The landmark of this site is a tyrosine on a target helix, touched by three side chains from the starting antibody's CDR-H2. The target is a DUF6894 family protein from Methylobacterium, possibly just one domain of it, and the binder is an antibody Fv.

Target sequence: MGENVPRYFFNAYDGSASIDNEGTELADLKSAKVEAVLRASNLLKNYAKSIADGEDWHLEAVNVSGLILFRIDILVTDAPVSRPDPLMKR

Starting Fv: VH: QVQLQESGAEVMKPGASVKISCKATGYTFRWYNMEWVKQRPGHGLEWIGEILPIFDRIYYNEKFKGKATFTADTSSNTAYMQLSSLTSEDSAVYYCAREFEGFDYWGQGTTLTVSS VL: DIELTQSPATLSVTPGDSVSLSCRASQSVSNNLHWYQQKSHESPRLLIKYASQSASGIPSRFSGSGSGTDFTLSINSVETEDFGMYFCQQSSEKPWTFGGGTKLEIK

Predicted starting complex, target first:
């Protein structure tokens, strides 16, 4: 197994795009998912206040051909009890 | 194997501007906050602010708003801090540091001397 | 801004002594307090994170304790390479702030 190792690109989006032009050599798609989750977990820790204020973000894993392989979305969604009553806004 | 390499010492005149660089190797640069810290002889450590390169999110200590400007170049894994309108109070050693559960890796420091 | 007050300012000891350095915060920082060592002509080095957790590669003679407003860095059996400055830093509320430092010097 000394030949071409797949390269994965992890793009991040918070309203603007942060494109990964370097990529990372990883053994397979499962390894890419583990790496994406680890990167997301570190960023989530550092971005906790922004996500609580509704500034959601996501990342996409892309192969060398530009095909999106999977996506991780990070968001906080209020339950209906936490929202203004629509009838009261009238 | 994480390493932060800062640009070399600078001697500047009052009123000038300077740009200090911090090149990161050995980790995924854009995913971690980069911190900037000022140290004057005998005055301890003072936090200037931080940049999160992946989203270009910047926080300045209020004391340094208008003095410091942060940028990051994810293609070169390099963070920059520009200091403007230099005075003798800006003479100090400036550190970059990566934040991950504390400031776990530090640059070697850039000495800035501002003199007339 | 959260003020961190370190005491004593200077601590003169002989190698082999055990010492404790104090850091007090002007308001609770929970466990969001970190300790750094800075030797002469060197960059700071992270010793203790989150009040009591050892950073990677740090000798076991360094330990931290405390929560809220009162924190202690303990050095069991000081070695000659331990002399230098020690700083606490809080990460509870921006702006991040550092204590004024404690100088550990040879008696």
């Amino acid at each position: 197994m000394g030949e071409n190792v797949p390269r994965y690109f992890f793009n991040a989006y918070d309203g603007s795009a942060s494109i990964d032009n370097e990529g990372t050599e990883l053994a397979d798609l499962k390894s890419a998912k583990v790496e994406a989750v680890l990167r997301a977990s570190n960023l989530l820790k550092n971005y906790a206040k922004s996500i609580a204020d509704g500034e959601d973000w996501h990342l996409e894993a892309v192969n060398v051909s530009g095909l999106i392989l999977f996506r991780i979305d990070i968001l906080v969604t209020d339950a209906p009890v936490s929202r203004p009553d629509p009838l009261m806004k009238r | 194997q994480v390493q932060l390499q800062e640009s070399g010492a600078e001697v500047m005149k009052p009123g000038a501007s300077v740009k200090i660089s911090c090149k990161a190797t050995g980790y995924t640069f854009r995913w971690y906050n980069m911190e900037w810290v000022k140290q004057r002889p005998g005055h301890g450590l003072e936090w200037i602010g931080e940049i999160l390169p992946i989203f270009d999110r910047i926080y300045y200590n209020e004391k340094f708003k208008g003095k410091a400007t942060f940028t990051a170049d994810t293609s070169s894994n390099t963070a920059y801090m520009q200091l403007s309108s230099l005075t003798s109070e800006d003479s100090a050693v400036y550190y970059c540091a990566r934040e991950f559960e504390g400031f776990d890796y530090w640059g070697q420091g850039t000495t800035l001397t501002v003199s007339s | 801004d959260i003020e961190l007050t370190q005491s004593p300012a200077t601590l003169s000891v002989t190698p082999g002594d055990s010492v404790s350095l104090s850091c007090r915060a002007s308001q609770s920082v929970s466990n969001n307090l970190h300790w750094y060592q800075q030797k002469s002509h060197e960059s700071p080095r992270l010793l203790i994170k989150y009040a009591s957790q050892s950073a990677s590669g740090i000798p076991s003679r360094f330990s931290g304790s405390g929560s809220g407003t009162d924190f202690t860095l303990s050095i069991n059996s000081v070695e000659t390479e331990d002399f230098g400055m020690y700083f606490c830093q809080q990460s509870s509320e921006k702006p991040w702030t550092f204590g004024g430092g404690t100088k550990l010097e040879i008696k």

Numbering runs sequentially along each chain, not by an antibody scheme. Every structure and binding effect here is computed, not measured. Each step is compared with the parent, meaning the best design up to that point.

## Step 1: N33H and E101G

Heavy-chain N33, in CDR-H1, only grazes target N46, while heavy-chain E101, in CDR-H3, forms a salt bridge with target K45. With N33H and E101G, the binder is predicted to bind less readily, so the parent stays.

The variant has no reliable pose to inspect. Glycine cannot keep the salt bridge and histidine may crowd position 33, but their effects cannot be separated.

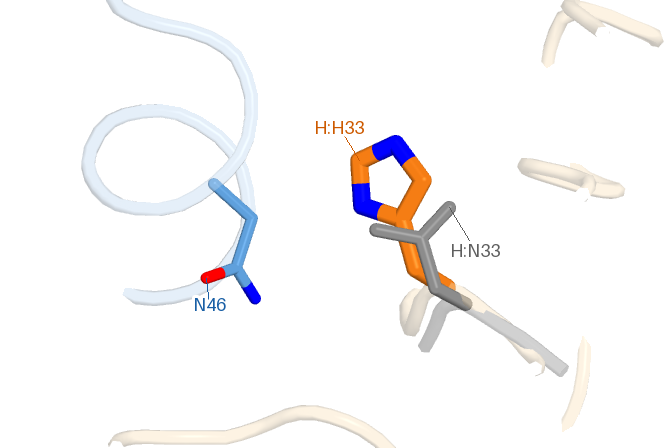
Heavy-chain N33H near target N46, with the old side chain in gray, the new one in orange and target residues in blue. In every panel, a dashed line is a polar contact in that particular model; the discussion ignores those that don't recur across predictions.

## Step 2: R30Q and F55H

Heavy-chain R30, in CDR-H1, hydrogen bonds to target S18 and the F10 backbone and lies against D20. Heavy-chain F55, in CDR-H2, nestles among target A12, Y13, D14, L43, Y47 and W57. Carrying R30Q and F55H, the binder is expected to attach less firmly, and both are dropped.

Its placement is uncertain. Glutamine lacks arginine's reach and charge, and histidine brings polarity to a largely hydrophobic patch, so either could be responsible.

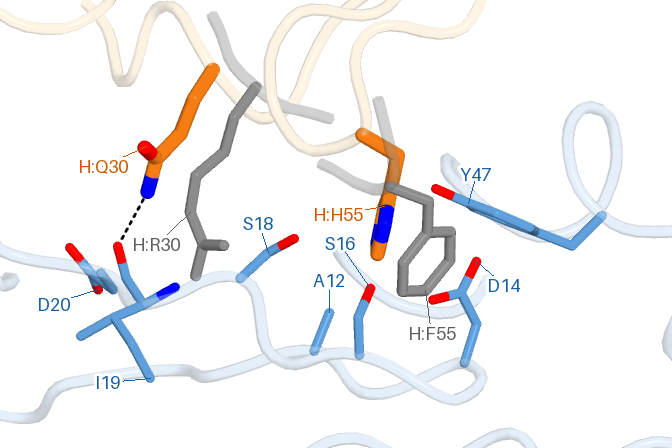
Heavy-chain R30Q and F55H with target A12, D14, S18, D20 and Y47.

## Step 3: R30I and I54F

This step pairs heavy-chain R30, with its hydrogen bonds, and heavy-chain I54. The latter, in CDR-H2, rests on target A12 and L43 and makes a backbone hydrogen bond to S18. Relative to the parent, R30I with I54F weakens the predicted association and is set aside.

No dependable pose emerges. Isoleucine has no side-chain hydrogen bond donors, and phenylalanine may fit poorly at 54.

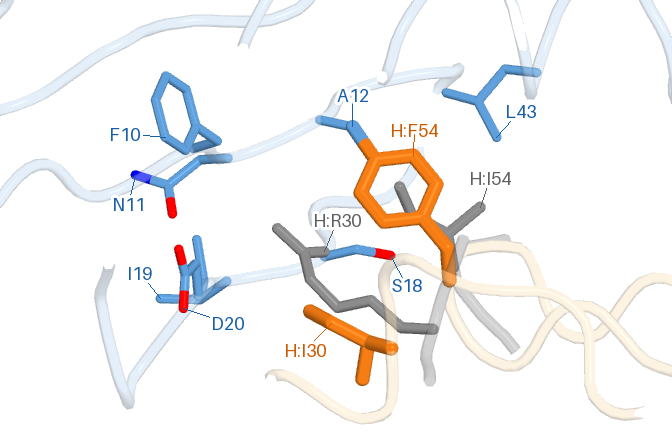
Heavy-chain R30I and I54F with target F10, A12, S18, D20 and L43.

## Step 4: Y32I

Heavy-chain Y32, in CDR-H1, leans on target N42. Our model suggests that Y32I leaves recognition about the same, so the parent is retained.

Isoleucine only brushes N42. Heavy-chain F55 trades target L43 and W57 for S18, and heavy-chain R57 loses its hydrogen bond to target Y47. The ring at 32 seems dispensable.

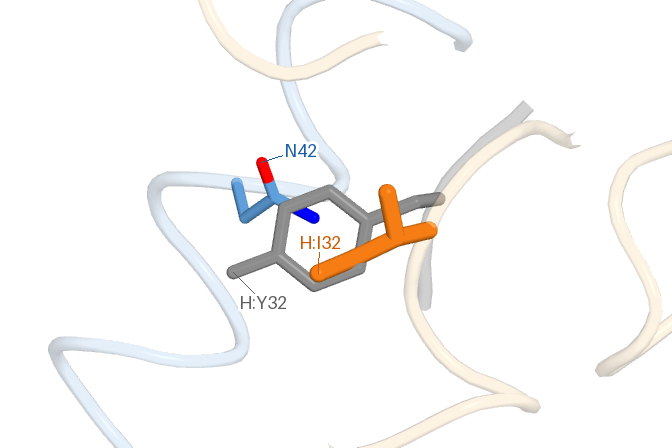
Heavy-chain Y32I beside target N42.

## Step 5: W31L and F55L

Heavy-chain W31, in CDR-H1, covers target F10, R39, L43 and L59, and makes a backbone hydrogen bond to N42. Heavy-chain F55 fills the neighboring patch. Together, W31L and F55L render the binder less potent in the prediction and are not kept.

The model cannot settle on a pose. Leucine preserves hydrophobicity but probably cannot cover the surface these broad rings do.

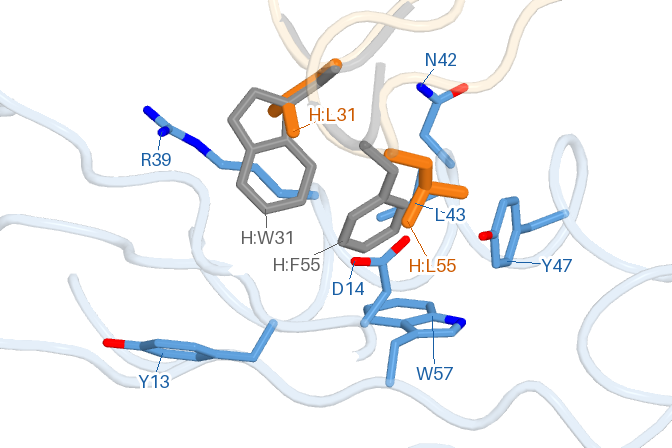
Heavy-chain W31L and F55L laid onto the parent's pose, with target Y13, R39, L43, Y47 and W57.

## Step 6: I54W and R57D

Heavy-chain I54 sits on target A12 and L43. Heavy-chain R57, also in CDR-H2, forms salt bridges with target D14 and E55, and both lies against and hydrogen bonds to Y47. With I54W and R57D, the modelled binder binds less readily, and the parent stands.

No trustworthy pose results. Aspartate would face two acidic residues, making repulsion plausible, though tryptophan's bulk could also be responsible.

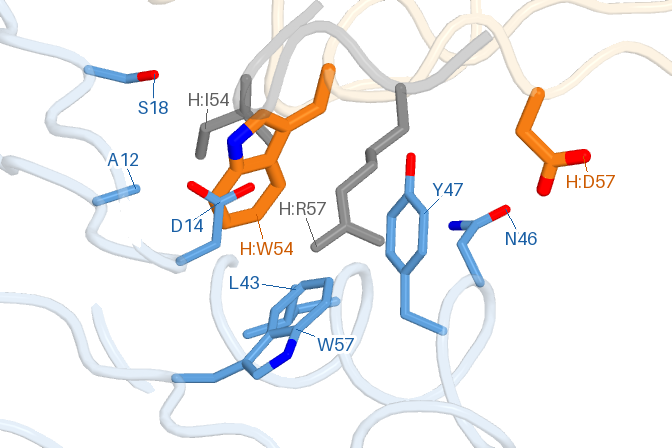
Heavy-chain I54W and R57D with target A12, D14, L43 and Y47.

## Step 7: I54Q

Here only heavy-chain I54 changes, at its contact with target A12 and L43. Carrying I54Q, the binder is predicted to attach less firmly, so isoleucine stays.

The pose is again unreliable, but this time the loss belongs to one substitution. A polar amide is probably a poor partner for two nonpolar side chains.

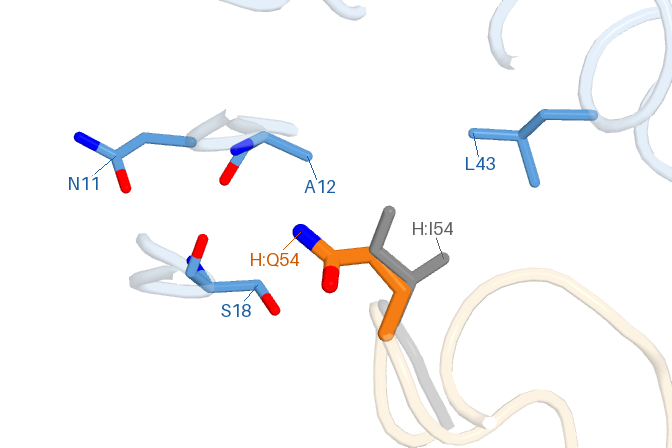
Heavy-chain I54Q laid onto the parent's pose, with target N11, A12, S18 and L43.

## Step 8: T28H and E101Y

Heavy-chain T28, in CDR-H1, scarcely reaches target R39, and heavy-chain E101 pairs with target K45. Relative to the parent, T28H with E101Y strengthens the computed association, and this variant becomes the parent.

H28 contacts target T24 and R39 and hydrogen bonds to R39. Y101 lies against K45, whose long aliphatic stem suits an aromatic ring. The salt bridge from 101 is evidently replaceable, perhaps because heavy-chain E99 also pairs with K45 in this design. Either substitution could account for the gain.

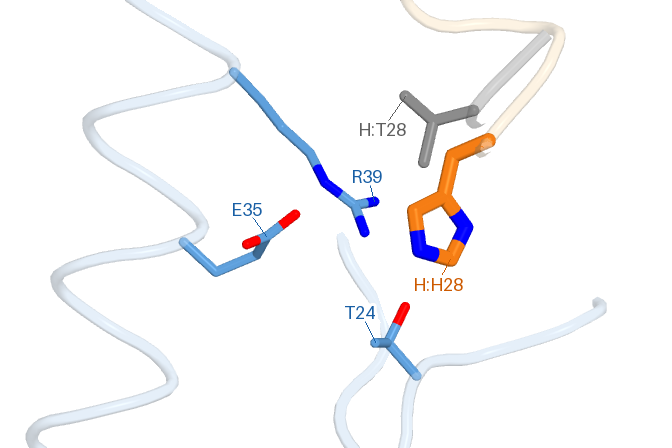
Heavy-chain T28H with target T24, E35 and R39.

## Step 9: L52Y

Heavy-chain L52, in CDR-H2, touches target L43 and Y47. Our model suggests that L52Y has little effect on recognition, and it is not adopted.

Tyrosine keeps both contacts and adds target N46. Heavy-chain R57 gains target W57, while heavy-chain F55 exchanges L43 for S18. A ring fits here, but these shifts appear to cancel out.

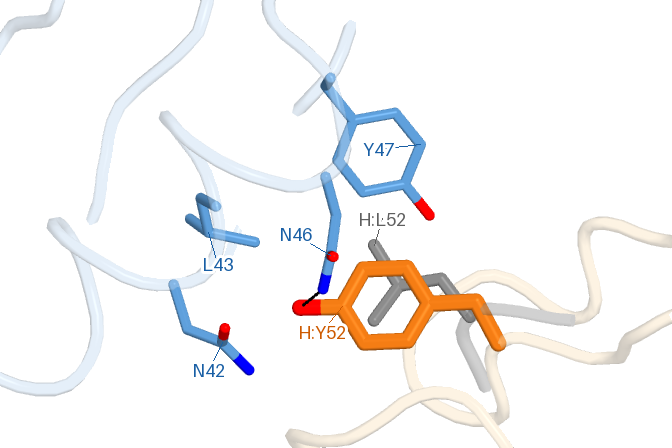
Heavy-chain L52Y with target N42, L43, N46 and Y47.

## Step 10: R57S and Y101A

Heavy-chain R57 bridges target D14 and E55 and rests on Y47, while heavy-chain Y101 covers target K45. R57S with Y101A renders the binder less potent by prediction, so neither is kept.

Serine hydrogen bonds to Y47 but makes no salt bridges, and alanine hardly reaches K45. Heavy-chain R30 also loses its bond to the target F10 backbone. New contacts from heavy-chain L52 and F55 apparently do not make up for these losses.

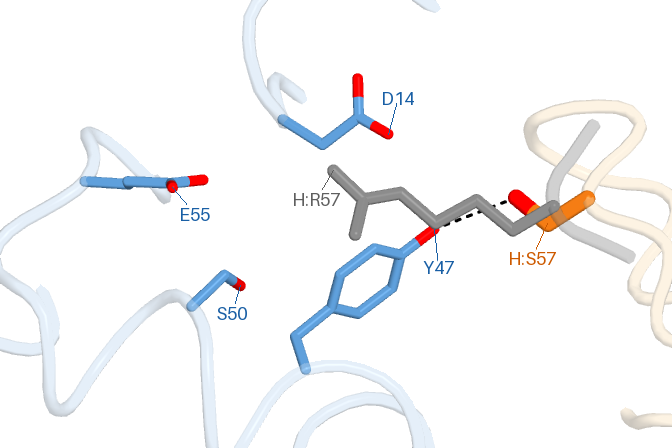
Heavy-chain R57S with target D14, Y47, S50 and E55.

## Step 11: F55V and F100Y

In this parent, heavy-chain F55 contacts target A12, Y13, D14, L43 and W57. Heavy-chain F100, in CDR-H3, rests on target N42. With F55V and F100Y, the binder is expected to bind far less readily, and both are discarded.

There is no credible pose. Shrinking a well-surrounded ring to valine is the likelier cause, but the added hydroxyl at 100 cannot be ruled out.

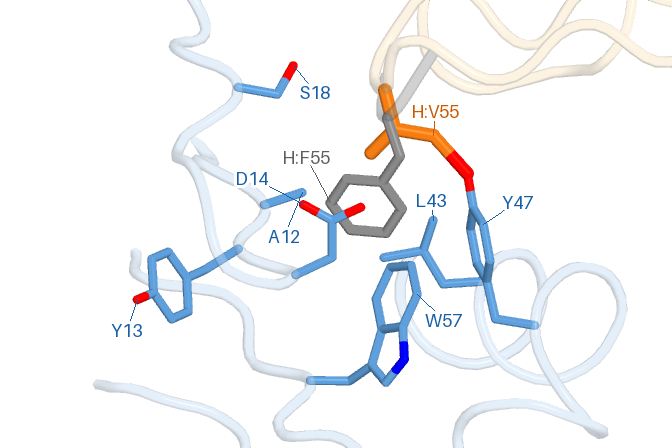
Heavy-chain F55V with target A12, Y13, D14, L43 and W57.

## Step 12: F55L and E99Y

Heavy-chain F55 holds that same patch, and heavy-chain E99, in CDR-H3, forms a salt bridge with target K45. Carrying F55L and E99Y, the binder is predicted to attach much less firmly, leaving the parent unchanged.

The complex cannot be placed with confidence. The pair removes both the ring at 55 and the remaining salt bridge to K45, and either might matter.

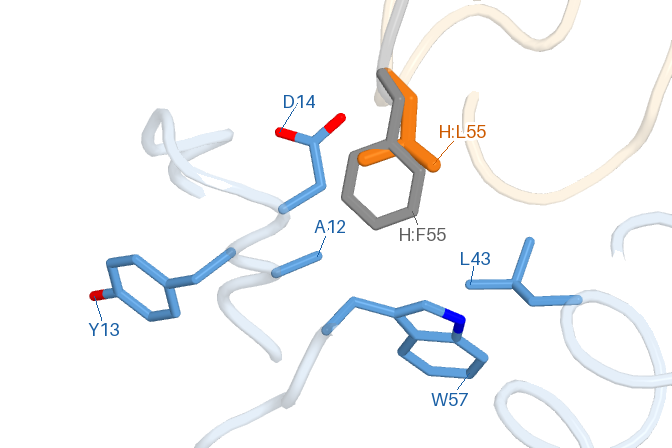
Heavy-chain F55L laid onto the parent's pose, with target A12, Y13, D14, L43 and W57.

## Step 13: F29I and R57K

Heavy-chain F29, in CDR-H1, has no steady target contact. Heavy-chain R57 reaches target D14, E55 and Y47. Relative to the parent, F29I with R57K strengthens the predicted association, and both are carried forward.

I29 likewise has no steady contact. Heavy-chain K57 keeps Y47 and the E55 salt bridge but loses D14, and heavy-chain H28 lets go of target R39. The contacts do not explain the gain. Position 29 might influence the loop's shape, but that is conjecture.

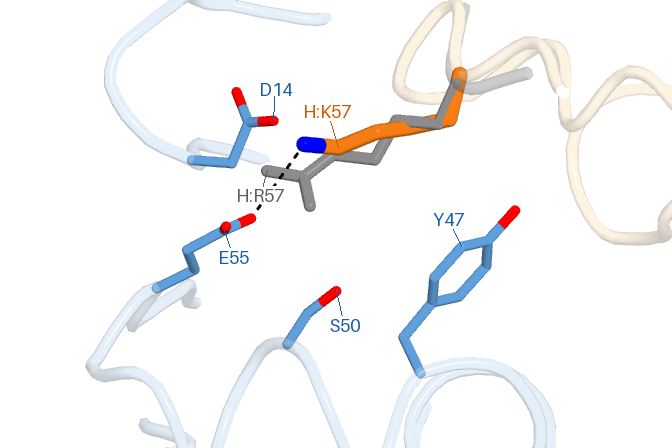
Heavy-chain R57K with target D14, Y47, S50 and E55.

## Step 14: N33Y and L52M

Heavy-chain N33 skims target N46, and heavy-chain L52 now touches only target L43. Our model suggests that N33Y with L52M greatly hinders recognition, so the parent stays.

Both new side chains press on N46, and methionine retains L43. However, heavy-chain F55 loses target W57 and heavy-chain K57 loses target E55. Crowding around N46 may displace CDR-H2, which would fit the earlier loss with another ring at 33.

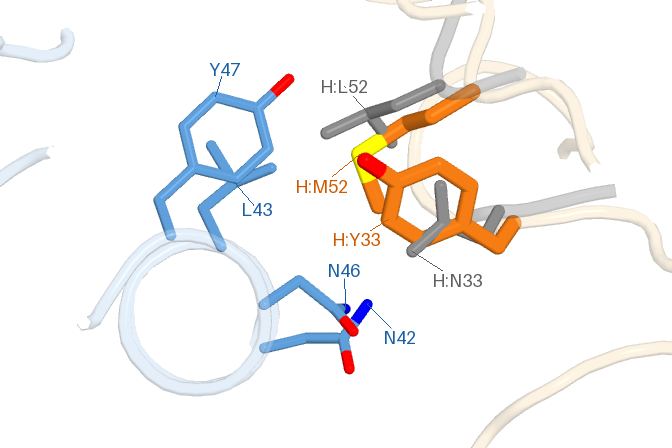
Heavy-chain N33Y and L52M with target N42, L43, N46 and Y47.

## Step 15: F55W and Y101G

Heavy-chain F55 contacts target A12, D14, L43 and W57, while heavy-chain Y101 lies along target K45. F55W with Y101G renders the binder less potent in the model and is not retained.

Tryptophan adds target S18, Y47 and a hydrogen bond to D14, and heavy-chain Y32 and N33 also gain contacts. But glycine leaves K45 nearly untouched, and heavy-chain K57 loses its salt bridge. Stripping position 101 may outweigh the additions, so tryptophan's own effect remains unknown.

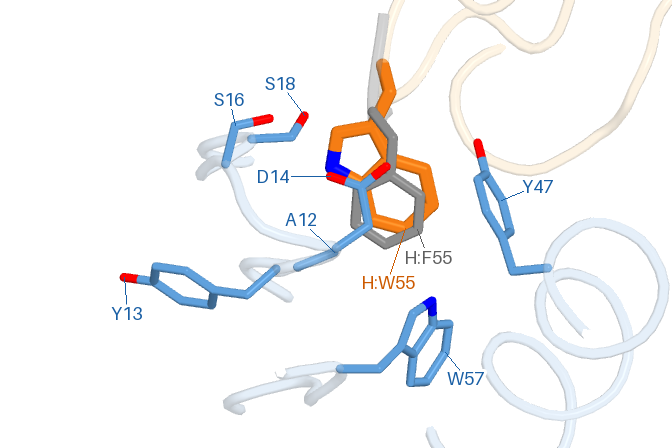
Heavy-chain F55W with target A12, D14, S18, Y47 and W57.

## Step 16: L52F

Heavy-chain L52, touching target L43, is the only residue changed. With L52F, the binder is predicted to bind more readily, and this becomes the parent.

Phenylalanine leaves L43 to lie against target N46 and Y47. Heavy-chain N33 gains a hydrogen bond to N46, and heavy-chain F55 adds target Y13 and S18. Heavy-chain W31 loses L43, and heavy-chain K57 loses its salt bridge. The ring probably seats well against the helix. Tyrosine's neutral result could reflect its hydroxyl or its different parent.

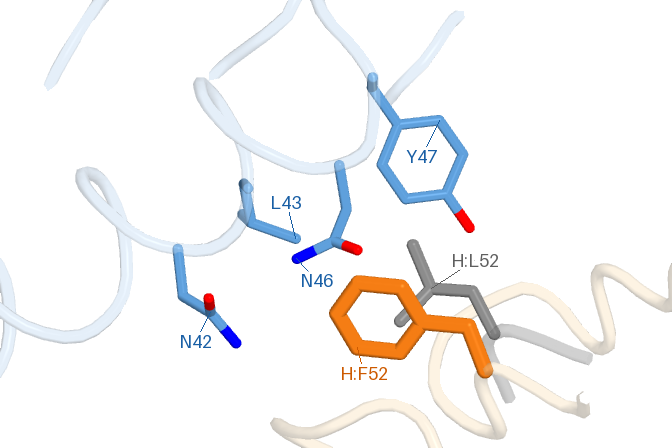
Heavy-chain L52F with target N42, L43, N46 and Y47.

## Step 17: I54A and F55Y

Heavy-chain I54 rests on target A12 and L43, with its backbone bonded to S18. Heavy-chain F55 touches target A12, Y13, D14, S18 and W57. Carrying I54A and F55Y, the binder is expected to attach far less firmly, and the parent is kept.

No firm pose is found. Alanine gives up hydrophobic bulk, and tyrosine's hydroxyl may be hard to accommodate.

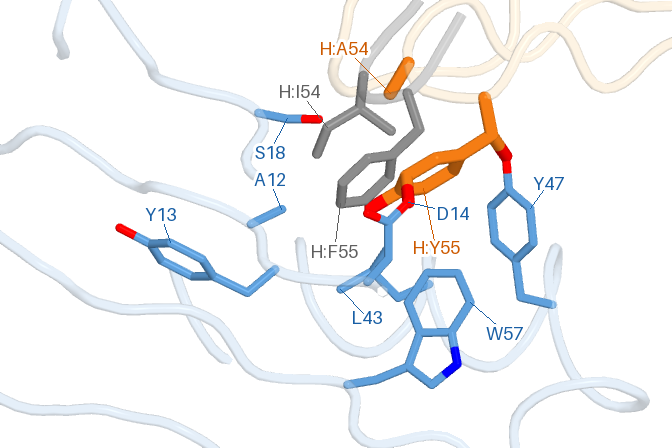
Heavy-chain I54A and F55Y with target A12, Y13, D14, S18, L43 and W57.

## What this target wants

The best design comes from step 16 and carries heavy-chain T28H, F29I, L52F, R57K and E101Y. Its predicted binding is far better than the starting design's, with moderate confidence in the interface.

Final Fv: VH: QVQLQESGAEVMKPGASVKISCKATGYHIRWYNMEWVKQRPGHGLEWIGEIFPIFDKIYYNEKFKGKATFTADTSSNTAYMQLSSLTSEDSAVYYCAREFYGFDYWGQGTTLTVSS VL: DIELTQSPATLSVTPGDSVSLSCRASQSVSNNLHWYQQKSHESPRLLIKYASQSASGIPSRFSGSGSGTDFTLSINSVETEDFGMYFCQQSSEKPWTFGGGTKLEIK

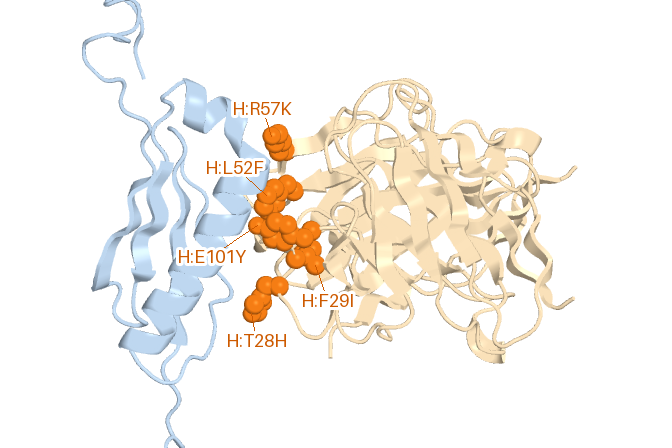
The whole final complex, with the target in pale blue, the binder in pale orange and side chains that differ from the start as orange spheres.

The predictions favor a hydrophobic, largely aromatic center on the heavy chain. W31 covers target F10, R39 and L59, I54 meets target A12 and L43, F55 lies between target A12 and W57, and F52 rests on target N46 and Y47. Single substitutions support phenylalanine at 52 and isoleucine over glutamine at 54. The case for W31 and F55 rests on contacts and paired changes.

Around that center, the models favor heavy-chain R30 for hydrogen bonds to target F10, S18 and I19, and the small, polar heavy-chain N33 for target N46. Heavy-chain 57 seems to suit a long, basic side chain, although the final lysine contacts target Y47 and the N46 backbone without a salt bridge. Target K45 is met by an acid and a ring, heavy-chain E99 and Y101, while heavy-chain F100 covers target N42. Heavy-chain H28 and I29 arrived in favorable pairs but make no steady final contacts.

On the heavy chain, the predictions argue against glutamine at 54 and, less directly, against smaller or more polar residues at 55, rings at 33, aspartate or serine at 57, and glycine or alanine at 101.